Side-chain replacements in a nanobody designed against WDR55

An arginine on a β-strand stood out in an otherwise acid-rich, partly aromatic site on the target, WD repeat-containing protein 55 (WDR55) of Arabidopsis thaliana. The binder was a 123-residue nanobody. All structures, and all judgements of whether a change strengthened, weakened or preserved binding, were computed rather than measured.

Target sequence: MEIDLGANAFGIDFHPSTNLVAAGLIDGHLHLYRYDSDSSLVRERKVRAHKESCRAVRFIDDGQRIVTASADCSILATDVETGAQVAHLENAHEDAVNTLINVTETTIASGDDKGCVKIWDTRQRSCSHEFNAHEDYISGMTFASDSMKLVVTSGDGTLSVCNLRTSKVQSQSEFSEDELLSVVIMKNGRKVICGTQNGTLLLYSWGFFKDCSDRFVDLAPNSVDALLKLDEDRLITGCDNGIISLVGILPNRIIQPIGSHDYPIEDLALSHDKKFLGSTAHDSMLKLWNLEEILEGSNVNSGNASGAAEDSDSDNDGMDLDNDPSKSSKGSKRKTKSKANTLNATNNFFADL

Starting binder sequence: DVQLVESGGGLVQPGGSLRLSCAASGFTFSRYYVGWFRQAPGKEREFIGAISRSGGSTYYAVSEKGRFTISRDNSKNTLYLQMNSLRPEDTAVYYCAAQKRYFSGYTYEYDYWGQGTLVTVSS

Structure prediction before any mutation:
């Protein structure tokens, strides 16, 4: 299911317990949508949150409030039910704020364009920690709650680990050849996976952050702007060619396509029940993908996907092409116009990556 | 200092072709989305298209009719615009621009701009 937001989208987050999804837009608006399993996606609220682009959104306080961060250097909290401004930190950072994540029930982390990371207490509305490990924009953050460590990636080509108990940067990687754009923790905390600008995934072993232990190079040479953990063995990639893929880690492989946008993927999120994947991109679209249906098709398709389609869509805005010619009988059975069925058609579409 | 320098403009007959180049310096070119805009006399600056940081995908304005092709060479820090089947209405100053974190068709979101190169299409 999908909706045109009317402007380019950035951050996306799902409500922790209800069927609500929030998106931040380039024009500074915050949109809140209600969805259901019948492919209904309805705007419940539109808030002019910021003067400049709304780059990140996160639900806090058990979904009672939404925190937004903006290129105008501010952080805003909005009441979900009323749409009213609850708190406004006009000068939260000295530079544009690009990223937000939840850390604990009462704390969030924010990262800016110049490499500053701040930790905020949401009850006191105050900054409790500041980390300045990076020389370029903060691109991604993920939190290891058992050790109270924040893993941070940057356009400076490094990953850092910030210890919230000691308030110190505990380690920082060697400079990589390319920008680090996204990050997840997997394998029960043993691996940290980073997406890069050239399409490589870098795998770091926990505690050994000086250099990566493995590289996954089978993705197309397109930046991996978004990573999302599905489970301890699988993640979802969102790339600047608009392609969304399910990827296995150790063993490293592309499992199957999930979907696409016409323009670069900006952000990915999972619904509270993990039934839907949400994606935002620079095509002004918010898309929700039914993972239960897609993963069921994966079980059916895994025997056939191995040699199928080979479309390349780099340099083109379209895509496609399934070249699964053994279907001389036209075994495709569904109409390909529904979004779920479009994903089945796009399976062949991603095979040439 | 950051510089974007367009070249390859000039006078061309209708139906002709022209290849514009944009040379970048003072920043890490491969980390930027880059694109082309144009401004005809008396009109607002118009988005033509952009290309992903790696060069793997191109994005064209909806009004683009497929006569123009954008490419980049990150090893030479250069953006290109190949223009074919040129018409008098293509007469404009052509600008390259760079944006670090995301693709945008909006002029106010681009960090760096070139000075422009004039293309005149007339017989």
């Amino acid at each position: 299911m999908e909706i045109d937001l009317g402007a380019n989208a950035f951050g996306i987050d799902f409500h922790p317990s209800t069927n609500l999804v929030a998106a931040g837009l380039i024009d500074g608006h915050l949109h809140l949508y209600r969805y259901d399993s019948d492919s209904s996606l309805v705007r419940e609220r539109k808030v002019r949150a910021h003067k400049e682009s709304c780059r990140a959104v996160r639900f806090i306080d058990d979904g009672q409030r939404i925190v937004t961060a903006s290129a105008d250097c501010s952080i805003l909290a909005t009441d979900v039910e009323t749409g009213a401004q609850v708190a406004h930190l006009e000068n939260a950072h000295e530079d544009a704020v690009n990223t937000l994540i939840n850390v604990t029930e009462t704390t969030i982390a924010s990262g800016d364009d110049k490499g500053c990371v701040k930790i905020w207490d949401t009850r006191q509305r105050s900054c409790s920690h500041e980390f300045n490990a990076h020389e370029d924009y903060i691109s991604g953050m993920t939190f290891a709650s058992d050790s109270m460590k924040l893993v941070v990636t940057s356009g400076d080509g490094t990953l850092s680990v910030c210890n919230l108990r000691t308030s110190k940067v505990q380690s920082q990687s060697e400079f990589s050849e390319d920008e680090l754009l996204s990050v997840v923790i997997m394998k029960n905390g043993r691996k940290v996976i980073c997406g890069t600008q050239n399409g490589t995934l870098l795998l770091y072993s926990w505690g050994f952050f000086k250099d990566c232990s493995d590289r996954f190079v089978d993705l197309a040479p397109n930046s991996v702007d978004a990573l999302l953990k599905l489970d301890e063995d699988r993640l979802i990639t969102g790339c600047d060619n608009g392609i969304i893929s399910l990827v296995g880690i150790l063993p490293n492989r592309i499992i199957q396509p999930i979907g696409s946008h016409d323009y670069p993927i900006e952000d990915l999120a999972l619904s509270h029940d993990k039934k839907f994947l949400g994606s935002t991109a620079h095509d002004s679209m918010l898309k929700l993908w039914n993972l239960e249906e897609i993963l069921e098709g994966s079980n059916v398709n895994s025997g056939n996907a191995s040699g199928a389609a080979e479309d390349s869509d780099s340099d083109n805005d379209g895509m496609d092409l399934d070249n699964d010619p053994s279907k001389s009988s036209k075994g495709s059975k569904r109409k390909t116009k529904s979004k779920a069925n479009t994903l089945n058609a796009t399976n062949n579409f991603f095979a040439d990556l | 200092d950051v510089q974007l320098v367009e070249s390859g403009g000039g006078l061309v007959q209708p139906g002709g072709s022209l290849r514009l180049s944009c040379a970048a310096s003072g920043f890490t070119f491969s980390r930027y989305y880059v694109g082309w805009f144009r401004q005809a006399p008396g009109k607002e600056r118009e988005f033509i298209g952009a290309i992903s940081r790696s060069g793997g995908s191109t994005y064209y304005a909806v009004s683009e009719k497929g006569r123009f092709t954008i490419s980049r060479d990150n090893s030479k820090n250069t953006l290109y615009l190949q223009m074919n089947s040129l018409r008098p209405e293509d007469t404009a100053v052509y600008y390259c621009a760079a944006q670090k974190r995301y693709f945008s068709g909006y002029t106010y979101e681009y960090d760096y701009w070139g000075q422009g190169t004039l293309v005149t299409v007339s017989s």

Residues were numbered sequentially along each chain, not by an antibody scheme. Each design was made by replacing residues in the best binder so far, called the template. The first template was the starting nanobody, which could not be placed reliably on the target.

The first design combined S30K in CDR1 with R53Y in CDR2, where the original residues had no assignable contacts. Predicted binding was weaker than the template's. The variant also lacked a dependable pose, so no structural explanation was available.

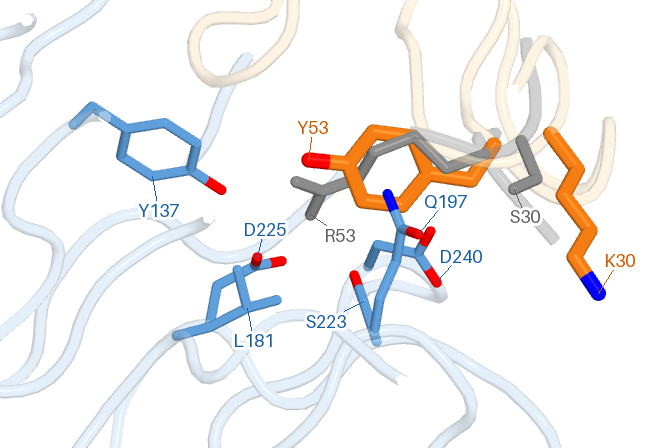
S30K and R53Y near target Q197, S223 and D240, with old side chains in gray, new ones in orange and target residues in blue. The close-ups each come from a single predicted structure, whose polar contacts are dashed; the description keeps to bonds found in a majority of the models.

Y59L exchanged a CDR2 tyrosine, whose partners were likewise unknown, for a smaller aliphatic residue. The predicted advantage went to the template. Losing the ring or its hydroxyl may have mattered, but the pose remained too uncertain to tell.

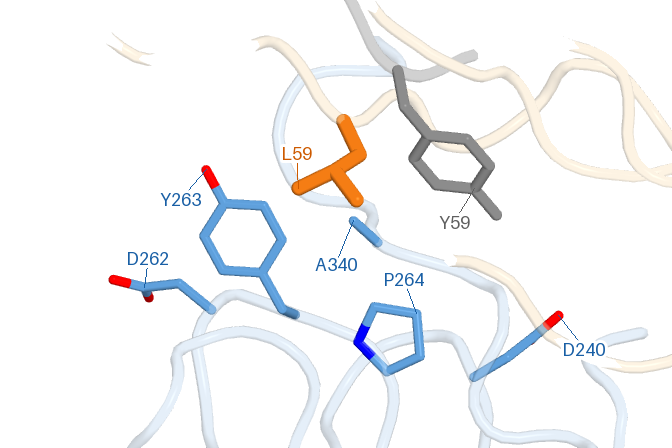
Y59L with target D240, D262, Y263 and P264.

R53Y was next paired with Y110F in CDR3, removing a charge and a hydroxyl from residues with undefined contacts. Applied to the template, the pair was predicted to disfavor binding. No reliable placement emerged, and the two effects could not be separated.

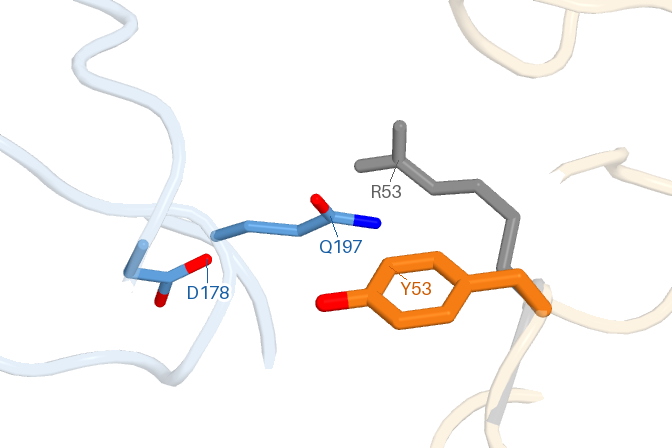
R53Y near target D178 and Q197, with the old binder laid onto the new pose.

Another design joined R53Y to K100R, a charge-preserving replacement in CDR3, again with no known contacts to start from. Together they lowered the computed affinity. The binder's position stayed unresolved, as did the cause.

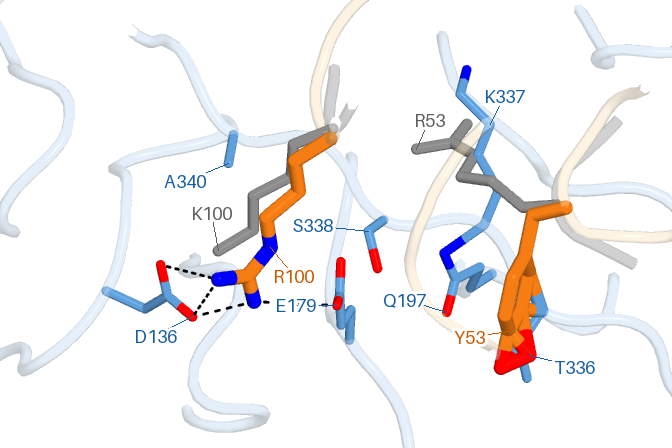
R53Y and K100R with target D136, E179 and Q197.

R53Y was then combined with Y102F, which removed the hydroxyl from a CDR3 tyrosine of uncertain placement. This interface was predicted to bind better, and the design became the template. In a now defined pose, binder Y53 lay against target Q197 and S223 and hydrogen-bonded to Q197. Binder F102 rested on target Y263, P264 and H282, its backbone hydrogen-bonding to H282. That ring-rich patch plausibly suited phenylalanine, although Y102F was not tested alone.

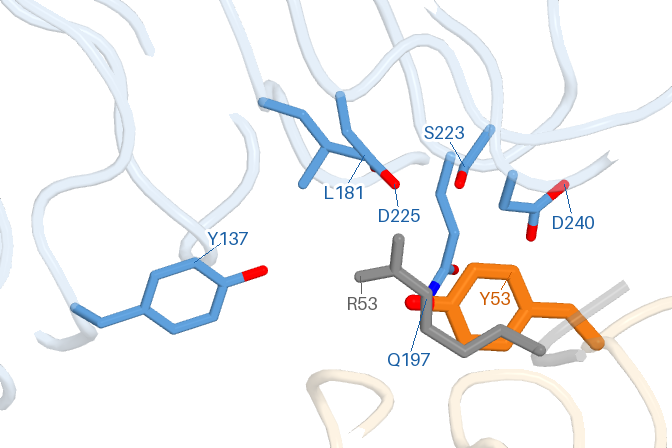
R53Y with target Y137, Q197, S223 and D240.

The next design carried S52T in CDR2, the reversal F102Y and S104I in CDR3. In the template, S52 grazed target N222 and D240, F102 occupied the patch around target P264, and S104 touched target Y263 and hydrogen-bonded to N8. The modelled complex was about equally stable, and the template was kept. In a shifted pose, T52 met target D240, Y102 moved to target F10 and R55 (the strand arginine), and I104 only brushed target H282. The new packing may have roughly repaid what was lost.

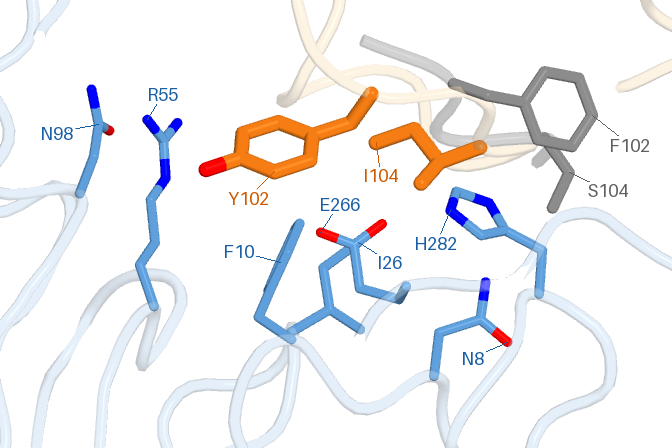
F102Y and S104I with target N8, F10, R55 and H282.

F102Y was also tried with Q99G, altering the ring that lay on target Y263, P264 and H282 along with a CDR3 glutamine that had no lasting target contact. Binding was computed to be weaker than the template's. The pose became uncertain again, perhaps because glycine loosened the loop or the hydroxyl fitted this arrangement poorly.

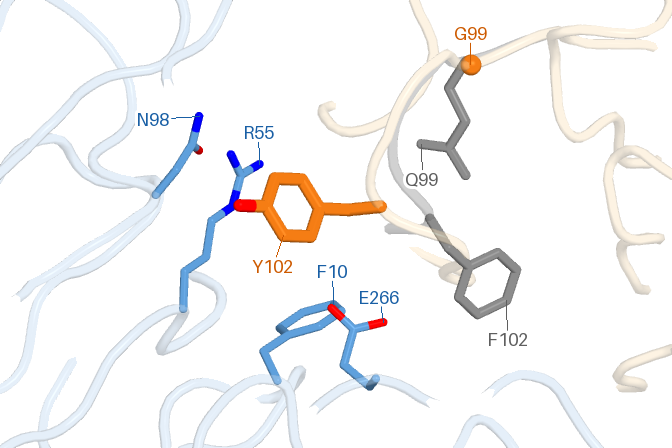
F102Y and Q99G with target F10, R55, N98 and E266, the old binder overlaid on the new pose.

A50R accompanied the same F102Y replacement, putting a long, charged side chain at a CDR2 position that had not steadily engaged the target. The template held a large advantage in predicted binding. The variant could not be positioned with confidence. Arginine may have crowded the binder's own loops, but no contacts established this.

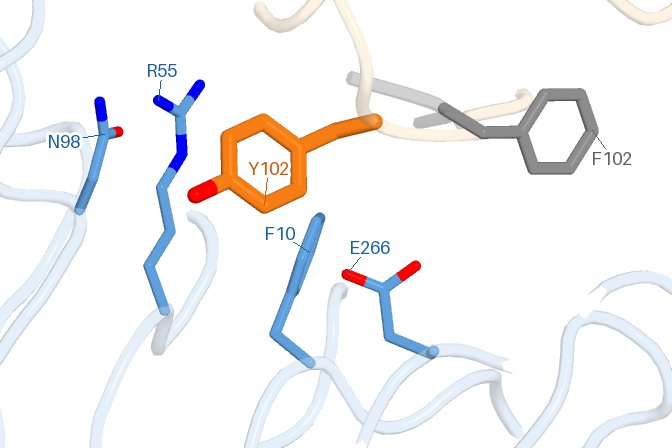
F102Y with target F10, R55, N98 and E266, the old binder superposed on the new pose.

S54T in CDR2 was then combined with K100R. Binder S54 had hydrogen-bonded to the backbone of target P221, and K100 had formed salt bridges with target D136 and E179. In the model the pair strongly favored binding, and both were carried forward. T54 kept the backbone bond and added packing against target N198, while R100 kept the salt bridges and leaned on target Y137. The pose shifted, pairing binder R31 with target E179 and bringing binder F102 to target F10. Arginine's flat, charged group probably suited acids beside an aromatic ring, but the gain belonged to the pair, and K100R had not helped earlier alongside R53Y.

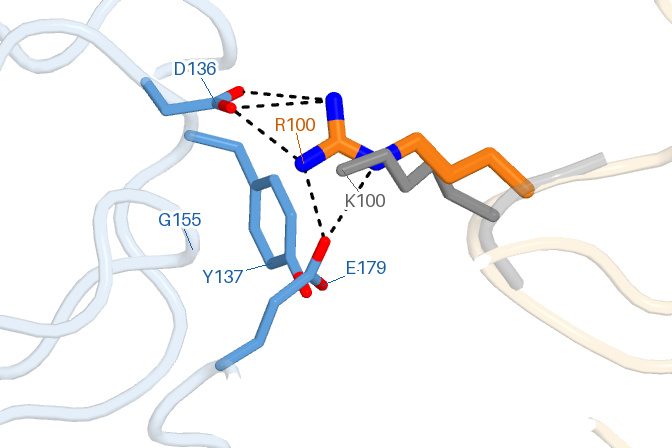
K100R with target D136, Y137, G155 and E179.

A broader design introduced G35S, Y53R, F102Y, S104I and T107P. In the template, Y53 touched target Q197 and S223, F102 touched target F10 and H282, and the other three had no persistent partners on the target. The set raised predicted affinity and became the template. R53 lay along target Q197 and hydrogen-bonded to S223. Y102 packed against target F10 and R55 and hydrogen-bonded to R55 and D113, as a phenylalanine side chain could not. I104 covered target Y263, P264 and H282, with a backbone hydrogen bond to H282, while binder F103 moved to target N8 and A9. S35 and P107 made no steady contact. Isoleucine may have filled the patch once held by F102 while tyrosine used its hydroxyl elsewhere, which would fit F102Y having tied or won only when S104I accompanied it.

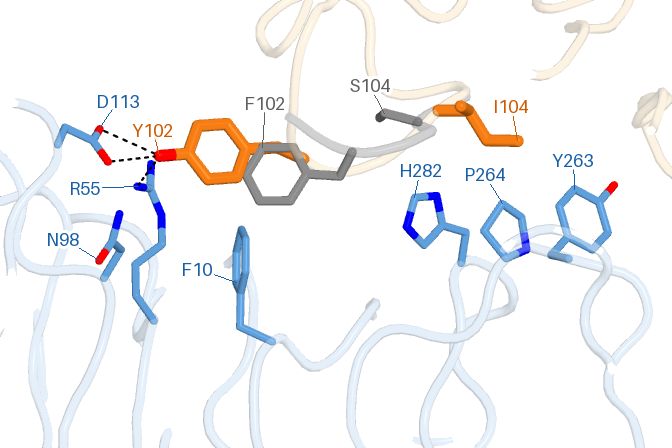
F102Y and S104I with target F10, R55, D113, Y263, P264 and H282.

Q99Y and Y108S changed two CDR3 residues, of which only Y108 had a regular partner, target I26. The resulting interface was predicted to bind far worse. Y99 scarcely reached target H282, and S108 lost the I26 contact. Binder R53 also lost its hydrogen bond to target S223, and binder R101 came near the like-charged target R55. Added bulk at 99 may have disturbed the loop, though neither replacement was isolated.

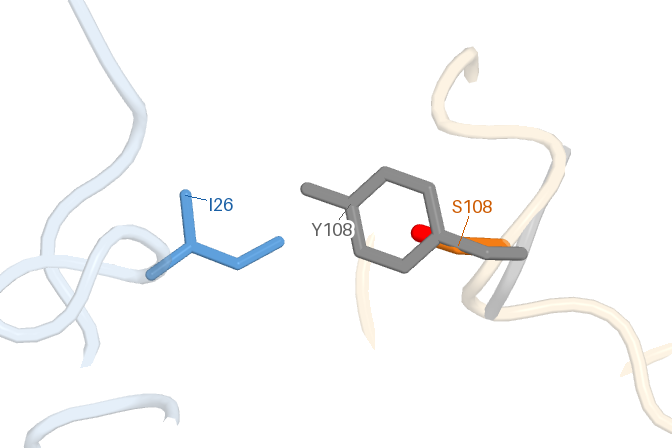
Y108S with target I26.

G105S added a side chain to a CDR3 glycine that had no consistent target contact. Following this replacement, the modelled complex was less stable. S105 touched target Y263, but the pose shifted and binder Y102 lost its hydrogen bonds to target R55 and D113. Glycine probably allowed a loop shape that kept that tyrosine in place.

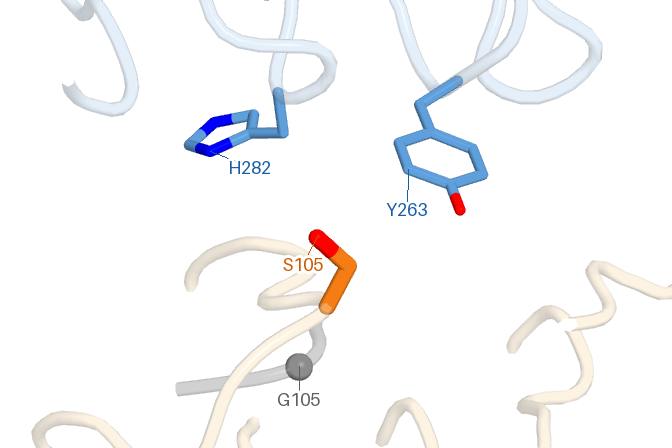
G105S with target Y263 and H282.

Y33T, G56L, R101T and Y102Q spanned all three CDRs. Binder Y33 had hydrogen-bonded to target D240 and touched P264, while G56 had skimmed target P221 and N222. R101 had paired with target D113 and rested on Y137, and Y102 had engaged target F10, R55 and D113. Predicted binding was far weaker than the template's. In a different pose, T33 had no steady partner, L56 met target A340, T101 hydrogen-bonded to target R55 and D113, and Q102 lay on target Y137 and S139. These contacts apparently did not make up for the lost rings and salt bridge.

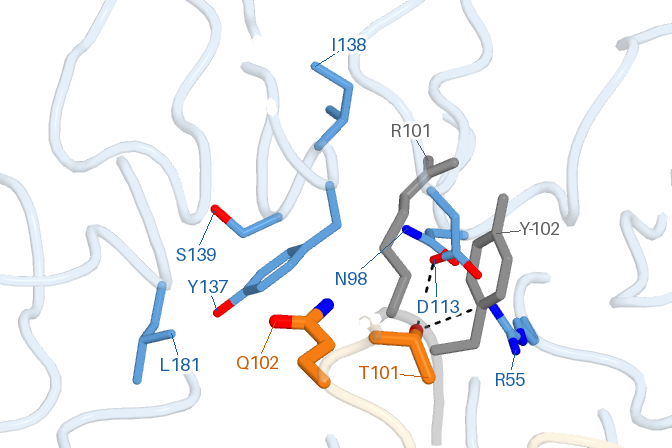
R101T and Y102Q with target R55, D113, Y137 and S139, the old binder laid onto the new pose.

R101Y with Y108S replaced the arginine paired with target D113 and the tyrosine on target I26. The computed advantage lay with the template by a wide margin. Y101 still touched target Y137 and, in a shifted pose, hydrogen-bonded to K333 and R334 near the target's C-terminus. S108 only grazed target K335 and K337, and binder Y102 lost its bond to target D113. Both designs lacking R101 fared badly, suggesting that its charge mattered, although each carried other replacements.

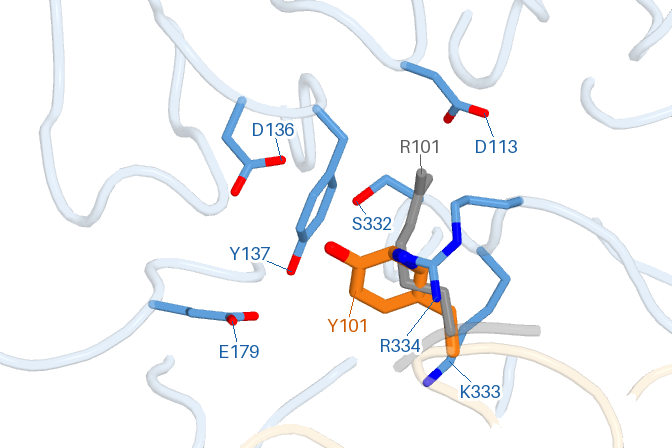
R101Y with target D113, Y137, K333 and R334.

S52T and S57N in CDR2 were combined with Y108S and E109Y in CDR3. Binder S52 had lightly touched target N222 and D240, S57 had hydrogen-bonded to target N222 and contacted N241, and Y108 and E109 both lay on target I26. The combination was predicted to favor binding and became the template. T52 packed against target D240, and N57 kept the serine's contacts. S108 left the interface, but Y109 covered target F10 and I26, and binder Y59 gained contact with target D262. A ring at 109 probably suited this nonpolar patch better than glutamate and may have compensated for Y108S, which had previously appeared only in losing designs.

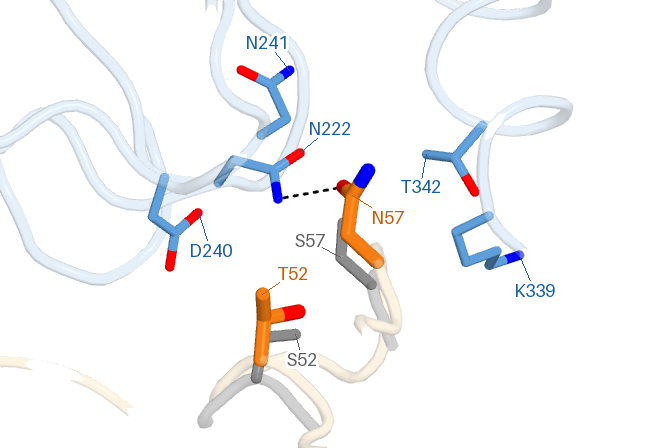
S52T and S57N with target N222, D240 and N241.

F103Y added a hydroxyl to the CDR3 ring enclosed by target N8, A9, F10, I26, E266 and H282. It sharply lowered predicted affinity. Y103 hydrogen-bonded to the backbone of target A9 but lost contact with E266. The pose shifted, and binder T54 and R100 lost their bonds to the target backbone at P221 and G155, respectively. The pocket seemingly could not accept the hydroxyl without displacing the binder.

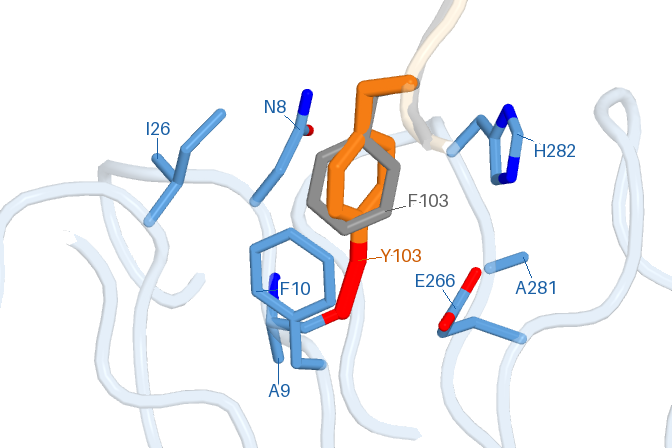
F103Y with target N8, A9, F10, I26, E266 and H282.

The best design overall was the template that emerged from S52T, S57N, Y108S and E109Y. It also retained G35S, S54T, K100R, S104I and T107P, while positions 53 and 102 had returned to their starting residues. Its interface was modelled with confidence, and its predicted binding was far better than the starting nanobody's.

Final binder sequence: DVQLVESGGGLVQPGGSLRLSCAASGFTFSRYYVSWFRQAPGKEREFIGAITRTGGNTYYAVSEKGRFTISRDNSKNTLYLQMNSLRPEDTAVYYCAAQRRYFIGYPSYYDYWGQGTLVTVSS

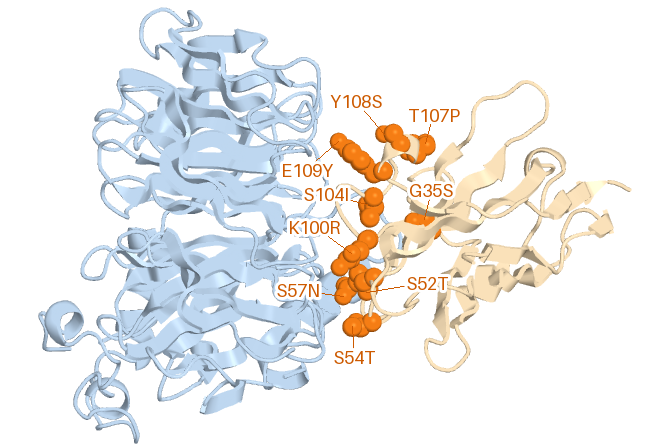
The whole final complex, with the target in pale blue, the binder in pale orange and side chains that differ from the start as orange spheres.

The predictions favored an interface carried by binder residues 100 to 104. Arginines at 100 and 101 met target D136, E179 and D113 around Y137. Tyrosine at 102 bonded to target R55 and D113, phenylalanine at 103 filled the pocket by target F10, and isoleucine at 104 covered target Y263 and H282. Binder Y106 and Y109 added rings on target I26. Binder Y33, T52, R53 and Y59 surrounded target D240, while the small polar T54 and N57 bonded to target P221 and N222. Many of these preferences were inferred from grouped replacements or from contacts alone. Single replacements argued against leucine at binder position 59, a hydroxyl at 103 and serine for glycine at 105, and grouped ones cautioned against bulk at 50, changing Q99 or removing the charge at 101. The models also disfavored gaining a local contact at the cost of established hydrogen bonds elsewhere.